Q: Which surface of the target does the binder cover?

A: A largely helical face of an archaeal YlbF family regulator, where hydrophobic side chains lie among charged ones.

Q: Here is the target sequence: MEMPLSEVIDRFVIVRLKMERIKTEDKKEEYKHYKKVIEDYKKQGFNIKQEWIDKLYETNRKIWDLEHDIRKGKEGLLGLEEVGRRAIQIREINKIRIAIKNEIVEATGSGFKDIKMNHASA
And here is the starting binder, a 91-residue miniprotein: MSVEEEIAEIIKGMSKEELRERALRAFYYFNGEEDTDNPFNPSDRKDLALLVLFYLLFPAFYDGLYDYYGYSPEEKAERFYEMVLKIYEAQ

Modelled complex:
Amino acid sequence: MEMPLSEVIDRFVIVRLKMERIKTEDKKEEYKHYKKVIEDYKKQGFNIKQEWIDKLYETNRKIWDLEHDIRKGKEGLLGLEEVGRRAIQIREINKIRIAIKNEIVEATGSGFKDIKMNHASA
Amino acid sequence: MSVEEEIAEIIKGMSKEELRERALRAFYYFNGEEDTDNPFNPSDRKDLALLVLFYLLFPAFYDGLYDYYGYSPEEKAERFYEMVLKIYEAQ
């Protein structure tokens, strides 16, 4: 199965976060890869809204920051109840991330078929 | 005692039937498909233990296994329970 555009964009913004926060050479090449994949989709006629990228980036950034705080506490400083409270916070933000991904799927699901049909009809 | 050890102690006291029920409840709660007839209770340490266990096994950046790619929600839930059961039986 070809990777859905929603997953491509989500992975792009996650790699962007990793590159900004974890400075390794592997992240730079992965970032360039997903950036090129997105540009190739644009050349195929997909209407990729910048607001999708921005919203997914910001949502993933919030999750990243919360996970970072939890990791700092997991070395024996936080009990089950406090880790649980923070996991619930991440759950609430992850709902937003999933909703954005679902919006992209709905907007572009027929786009994969439309691009193939457009190519055939051109 | 680590959070992981605390969770292990809590689940050790469950039957397999209870373990499965609480694992699935936590999974569907975290993934937004909560059953209103038997809702997750964050004040119940047994429910909370399974939620935290799910999160520790599958953090939000865990690629491809969980969200929209390749597995149904039911398949993901069963995979989580299988991992929980392995932990339970290793004790």
How do they meet?

A: The binder's first and third helices gather around the target's Leu80, its second helix meets the target's Arg91, and a loop reaches the target's Trp64. These structures, like every verdict on whether a swap helps or hurts binding, come from computation rather than measurement.

Q: The first round changes the binder's isoleucine 7 to valine and leucine 48 to lysine. What happens?

A: The pair is predicted to be neutral, so the starting design stays. Val7 nearly loses touch with the target's Leu80. Lys48 gives up packing on Leu80 but forms a salt bridge with the target's Glu81, and the binder shifts. The new charge pair may offset the lost hydrophobic contact.

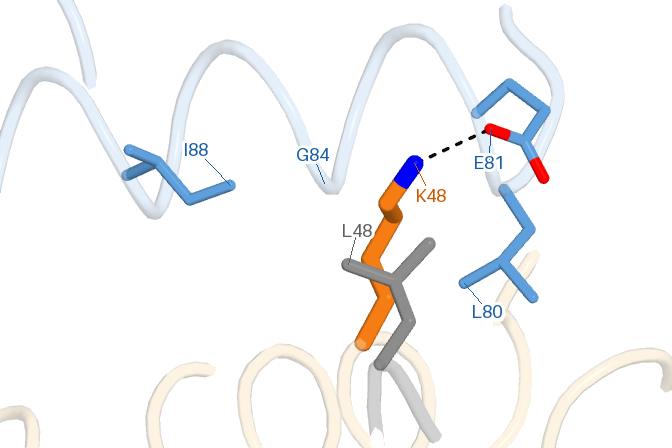
Leucine 48 to lysine near the target's Leu80, Glu81 and Gly84, with the old side chain gray, the new one orange and target residues blue. Only one of the repeated predictions is pictured each time, with dashes for its possible hydrogen bonds; some don't hold up in repeat predictions, and the text doesn't count them.

Q: What about valine 3 to isoleucine, in the first helix?

A: Predicted binding holds steady, and the swap is not kept. In a shifted pose, the longer side chain still rests on the target's Leu80, trading Gly79 for Glu75 and Val83. There seems to be room for another carbon, but no reward.

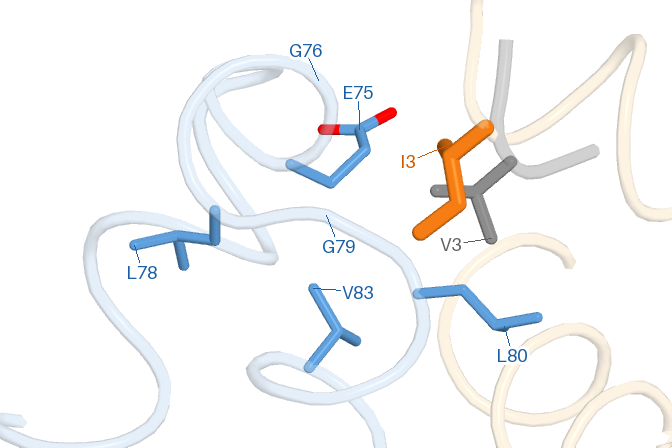
Valine 3 to isoleucine beside the target's Glu75, Gly79, Leu80 and Val83.

Q: And valine 3 to asparagine with tyrosine 29 to glutamine?

A: Together they are predicted to weaken binding and are dropped. The binder moves, and Asn3 hydrogen-bonds to the target's backbone at Glu75 and Leu78 instead of packing on Gly79 and Leu80. Gln29, in the second helix, retains tyrosine's contacts with the target's Arg91. Losing either the nonpolar valine or the aromatic ring could be responsible.

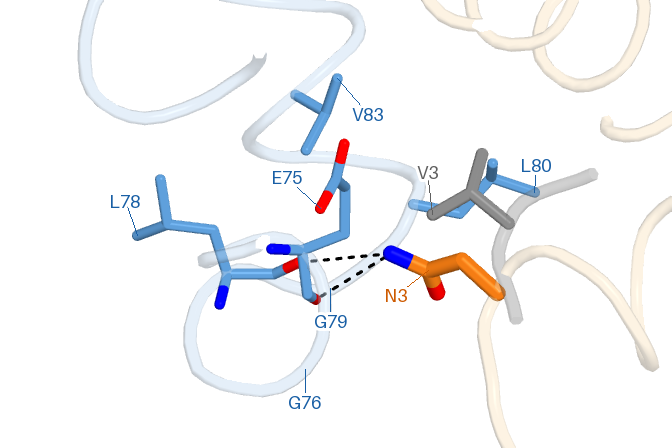
Valine 3 to asparagine near the target's Glu75, Leu78 and Leu80.

Q: How do glutamate 33 to leucine and tyrosine 55 to alanine fare?

A: They are predicted to strengthen binding, making this the best design so far. Loop residue 33 goes from no steady contact to grazing the target's Met117 and His119. In the third helix, Tyr55 hydrogen-bonded to the target's Glu67 and packed on Ile70, Ala87 and Ile90, whereas alanine hardly reaches the surface. The binder resettles, gaining a backbone hydrogen bond from its Val3 to the target's Gly73. Removing the ring may allow a better fit, though neither swap is tested alone.

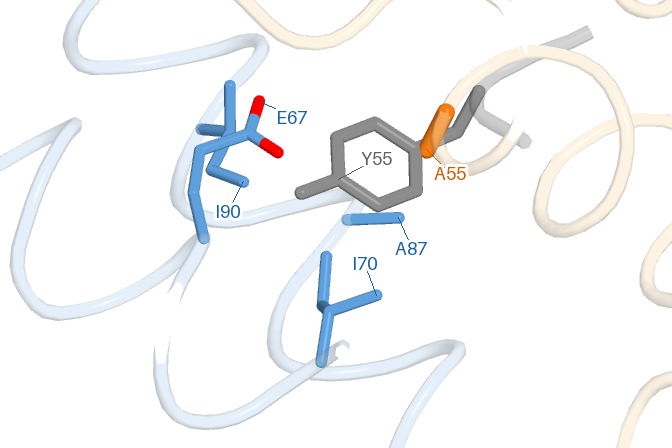
Tyrosine 55 to alanine facing the target's Glu67, Ile70, Ala87 and Ile90.

Q: From there, what of glutamate 6 to aspartate and leucine 33 to isoleucine?

A: No real change in binding is predicted, so neither is adopted. The shorter Asp6 withdraws from the like charge of the target's Glu81, but also from Leu80, perhaps an even trade. Ile33, like leucine, only skims the target's tail.

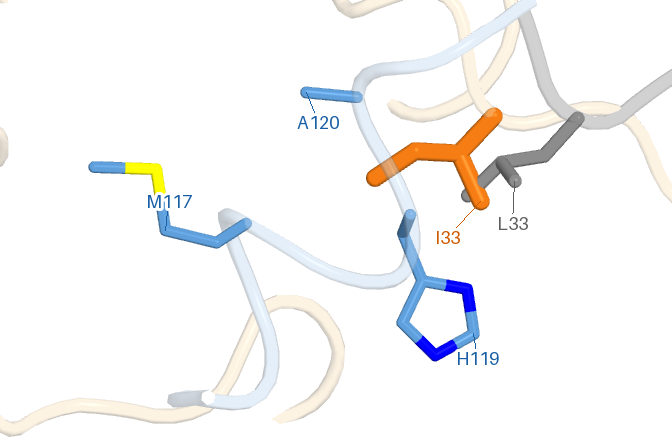
Leucine 33 to isoleucine near the target's Met117, His119 and Ala120.

Q: Suppose we change glutamate 34 to arginine and alanine 55 to isoleucine.

A: That is predicted to be neutral and is not carried forward. Loop residue 34 loses its salt bridge to the target's Arg91, while Ile55 packs against the target's Ala87 and Ile90. The effects may cancel, or both may be small.

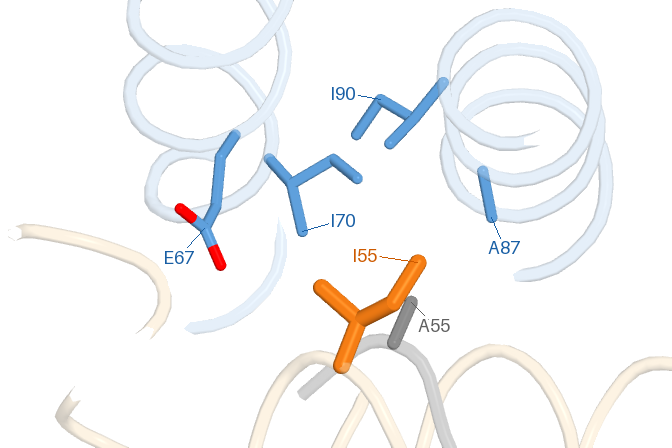
Alanine 55 to isoleucine among the target's Glu67, Ile70, Ala87 and Ile90.

Q: What does tyrosine 66 to glutamate do?

A: It is predicted to leave binding about the same, and tyrosine stays. This loop position had no steady contact, and glutamate merely brushes the target's Arg11, probably too loosely for the opposite charges to matter.

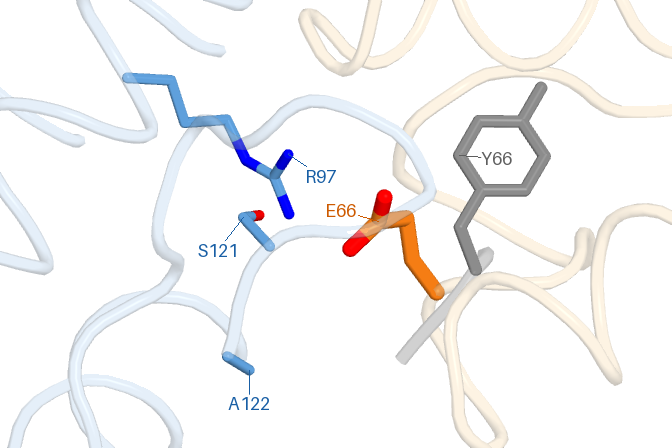
Tyrosine 66 to glutamate with the target's Arg97, Ser121 and Ala122.

Q: What follows from valine 52 to phenylalanine and proline 59 to histidine?

A: The complex is predicted to be strongly destabilized, and both are discarded. Phe52, in the third helix, keeps the target's Val83 but leaves Leu80 for Ile70. Pro59 scarcely met the target, whereas histidine hydrogen-bonds to its Glu67 and packs on Ile14, Ile63 and Trp64. Despite those contacts, the added bulk may push the binder out of place, or the loop may need proline's rigidity.

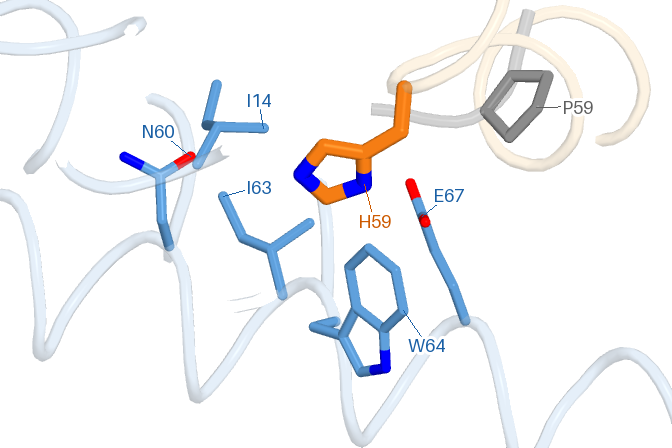
Proline 59 to histidine near the target's Ile14, Ile63, Trp64 and Glu67.

Q: How about leucine 56 to tryptophan and phenylalanine 61 to valine?

A: This pair is predicted to boost binding and joins the best design so far. Trp56, in the third helix, keeps leucine's packing on the target's Ile70 and Lys74 and adds a hydrogen bond to the Ile70 backbone. In the loop, Phe61 lay against the target's Trp64 and Glu67, with a backbone hydrogen bond to Lys18. Val61 nestles among Ile14, Asn60, Ile63 and Trp64, and its backbone bonds to Glu67. A compact side chain may suit that mostly hydrophobic patch, but the credit cannot be divided.

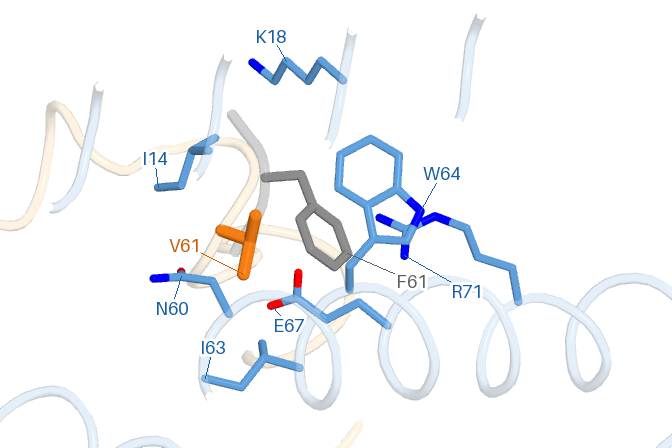
Phenylalanine 61 to valine among the target's Ile14, Asn60, Ile63, Trp64 and Glu67.

Q: And alanine 60 to aspartate, in that same loop?

A: It is predicted to be deleterious, so alanine remains. Its backbone hydrogen-bonded to the target's Glu67 and Arg97, while aspartate makes no lasting contact. The pose changes, and the binder's Val61 loses the target's Ile14 and Asn60. Repulsion from Glu67 is a plausible cause.

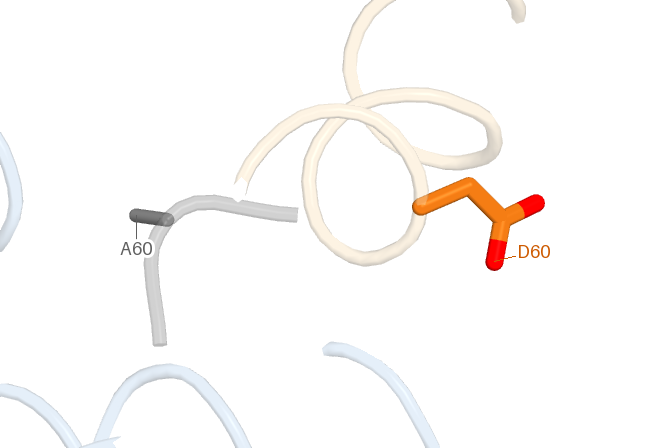
Alanine 60 to aspartate, with the old binder laid onto the new pose and no target residue close enough to draw.

Q: What comes of isoleucine 10 to tryptophan with glutamate 34 to tryptophan?

A: They are predicted to diminish binding and are left behind. Trp10, in the first helix, packs on the target's Leu80, which isoleucine only grazed. Trp34 forfeits the salt bridge to the target's Arg91, and the binder's Val61 loses its bond to the target's Glu67. Since Arg34 also broke that bridge without a net penalty, its loss may not be the whole explanation.

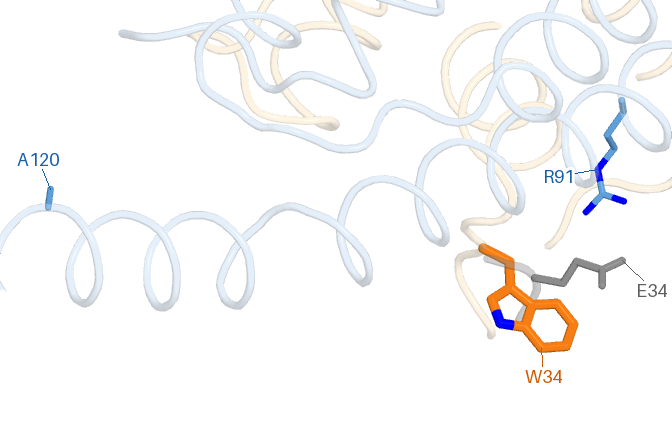
Glutamate 34 to tryptophan near the target's Arg91 and Ala120.

Q: What if we change isoleucine 7 to valine and tyrosine 29 to leucine?

A: Binding is predicted to weaken sharply, so neither is kept. Val7 again recedes from the target's Leu80, Leu29 preserves tyrosine's contacts with the target's Arg91, and the Val61 backbone bond disappears. These contacts hardly explain so large a drop. Val7 was tolerated in an earlier pairing, which casts suspicion on losing the ring, a good stacking partner for arginine.

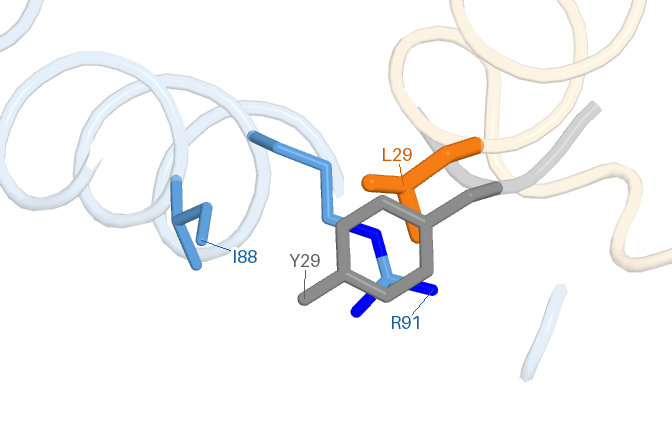
Tyrosine 29 to leucine beside the target's Ile88 and Arg91.

Q: And valine 3 to phenylalanine with proline 42 to aspartate?

A: These are predicted to be severely deleterious and are rejected. Val3 fitted against the target's Gly73, Gly79 and Leu80, while loop residue Pro42 just reached the target's Ile88. No reliable pose emerges afterward, so crowding by the ring or a loosened loop can only be guesses.

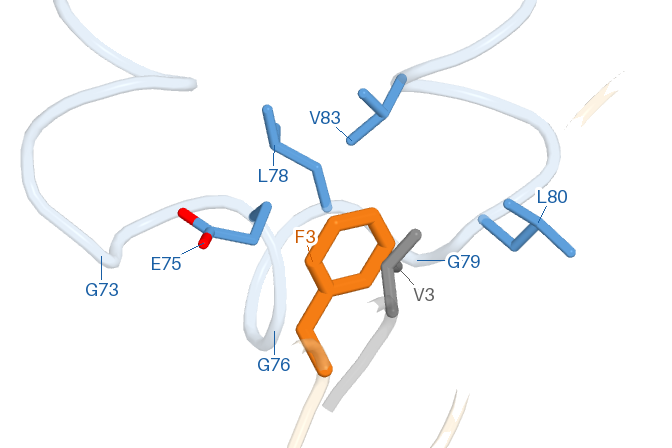
Valine 3 to phenylalanine with the target's Gly73, Gly79, Leu80 and Val83.

Q: How does tyrosine 29 to glutamine fare with leucine 48 to glutamate?

A: The combination is predicted to destabilize the complex greatly and is set aside. Tyr29 lay on the target's Arg91, and Leu48 on its Leu80 and Gly84, but the variant cannot be placed with confidence. Glu48 would bring negative charge near the target's Glu81, where lysine was tolerated. Losing Tyr29 may also contribute.

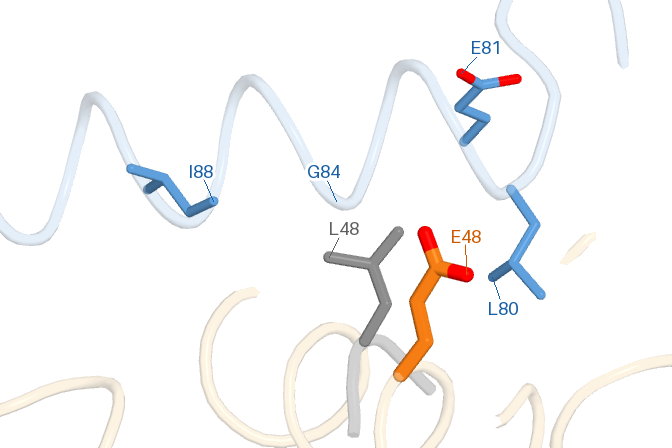
Leucine 48 to glutamate with the target's Leu80, Glu81 and Gly84.

Q: What about phenylalanine 30 to tyrosine, in the second helix?

A: This single swap is predicted to be beneficial, giving a new best design so far. Both rings pack on the target's Ile90 and Arg91, and the binder's Val52 regains the target's Leu80. The hydroxyl may suit these partly polar surroundings, but it shows no new hydrogen bond, so the reason is uncertain.

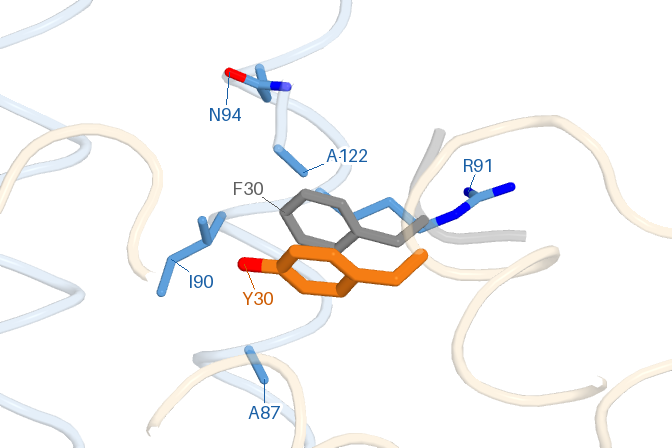
Phenylalanine 30 to tyrosine near the target's Ile90, Arg91 and Asn94.

Q: And valine 3 to alanine with tryptophan 56 to leucine?

A: The predicted effect is neutral, so valine and tryptophan stay. As the binder shifts, Ala3 moves its backbone bond from the target's Gly73 to Leu78 and packs on Gly79 and Val83. Leu56 holds the target's Ile70 and Arg71 but loses Gly73, Lys74 and the bond to Ile70. Tryptophan thus looks dispensable, at least alongside Ala3.

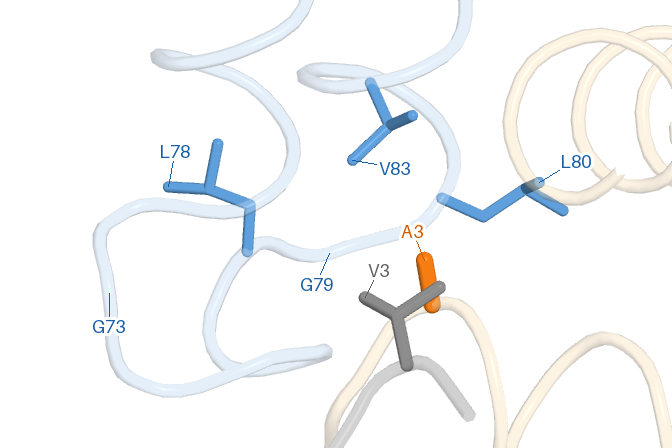
Valine 3 to alanine near the target's Gly73, Leu78, Gly79 and Val83.

Q: What happens with glutamate 6 to valine and tyrosine 62 to glutamine?

A: They are predicted to diminish binding substantially and are not retained. Val6 loses most of glutamate's contact with the target's Leu80. Loop residue Tyr62 packed on the target's Trp64, Glu67 and Arg71, with a backbone bond to Glu67, whereas Gln62, in an altered pose, only skims Ile14 and Arg97. Because Asp6 retreated similarly without net cost, the missing ring is the likelier cause.

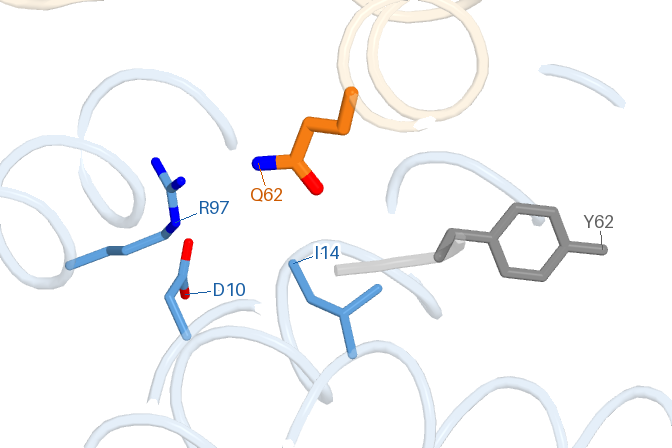
Tyrosine 62 to glutamine near the target's Asp10, Ile14 and Arg97, with the old binder laid onto the new pose.

Q: Which design comes out best overall?

A: The one carrying Tyr30, Leu33, Ala55, Trp56 and Val61. It has a confidently modelled interface and is predicted to bind far more strongly than the start.
Its sequence is: MSVEEEIAEIIKGMSKEELRERALRAFYYYNGLEDTDNPFNPSDRKDLALLVLFAWLFPAVYDGLYDYYGYSPEEKAERFYEMVLKIYEAQ

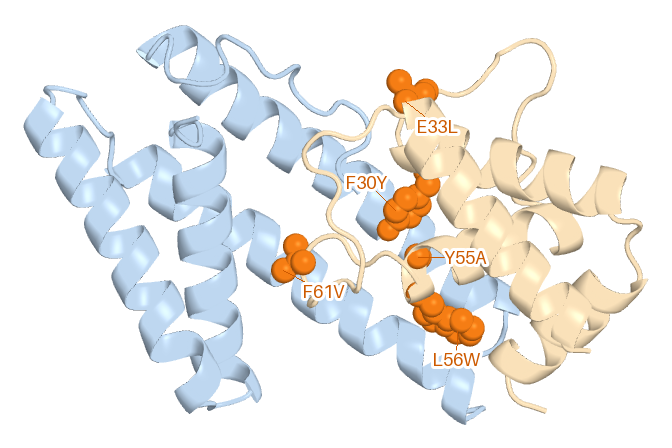
The final complex, with the target pale blue, the binder pale orange and side chains that differ from the start as orange spheres.

Q: So what does this target want from a binder?

A: Around the target's Leu80 and Val83, the predictions favor modest hydrophobic side chains at binder positions 3, 48 and 52, with the binder's Arg45 pairing with the target's Glu81. At the target's Arg91, they favor tyrosines at binder positions 29 and 30. Toward its Ile70, they accept alanine or isoleucine at 55 and tryptophan or leucine at 56. Against its Trp64 and Glu67, they favor a loop of uncharged Ala60, compact Val61 and aromatic Tyr62, all bonding to Glu67 through their backbones.

The clearest thing to avoid is aspartate at binder position 60. On the weaker evidence of paired swaps, the predictions also disfavor glutamate at 48, large rings at 3 or 52, replacing Pro59, and giving up the rings at 29 or 62.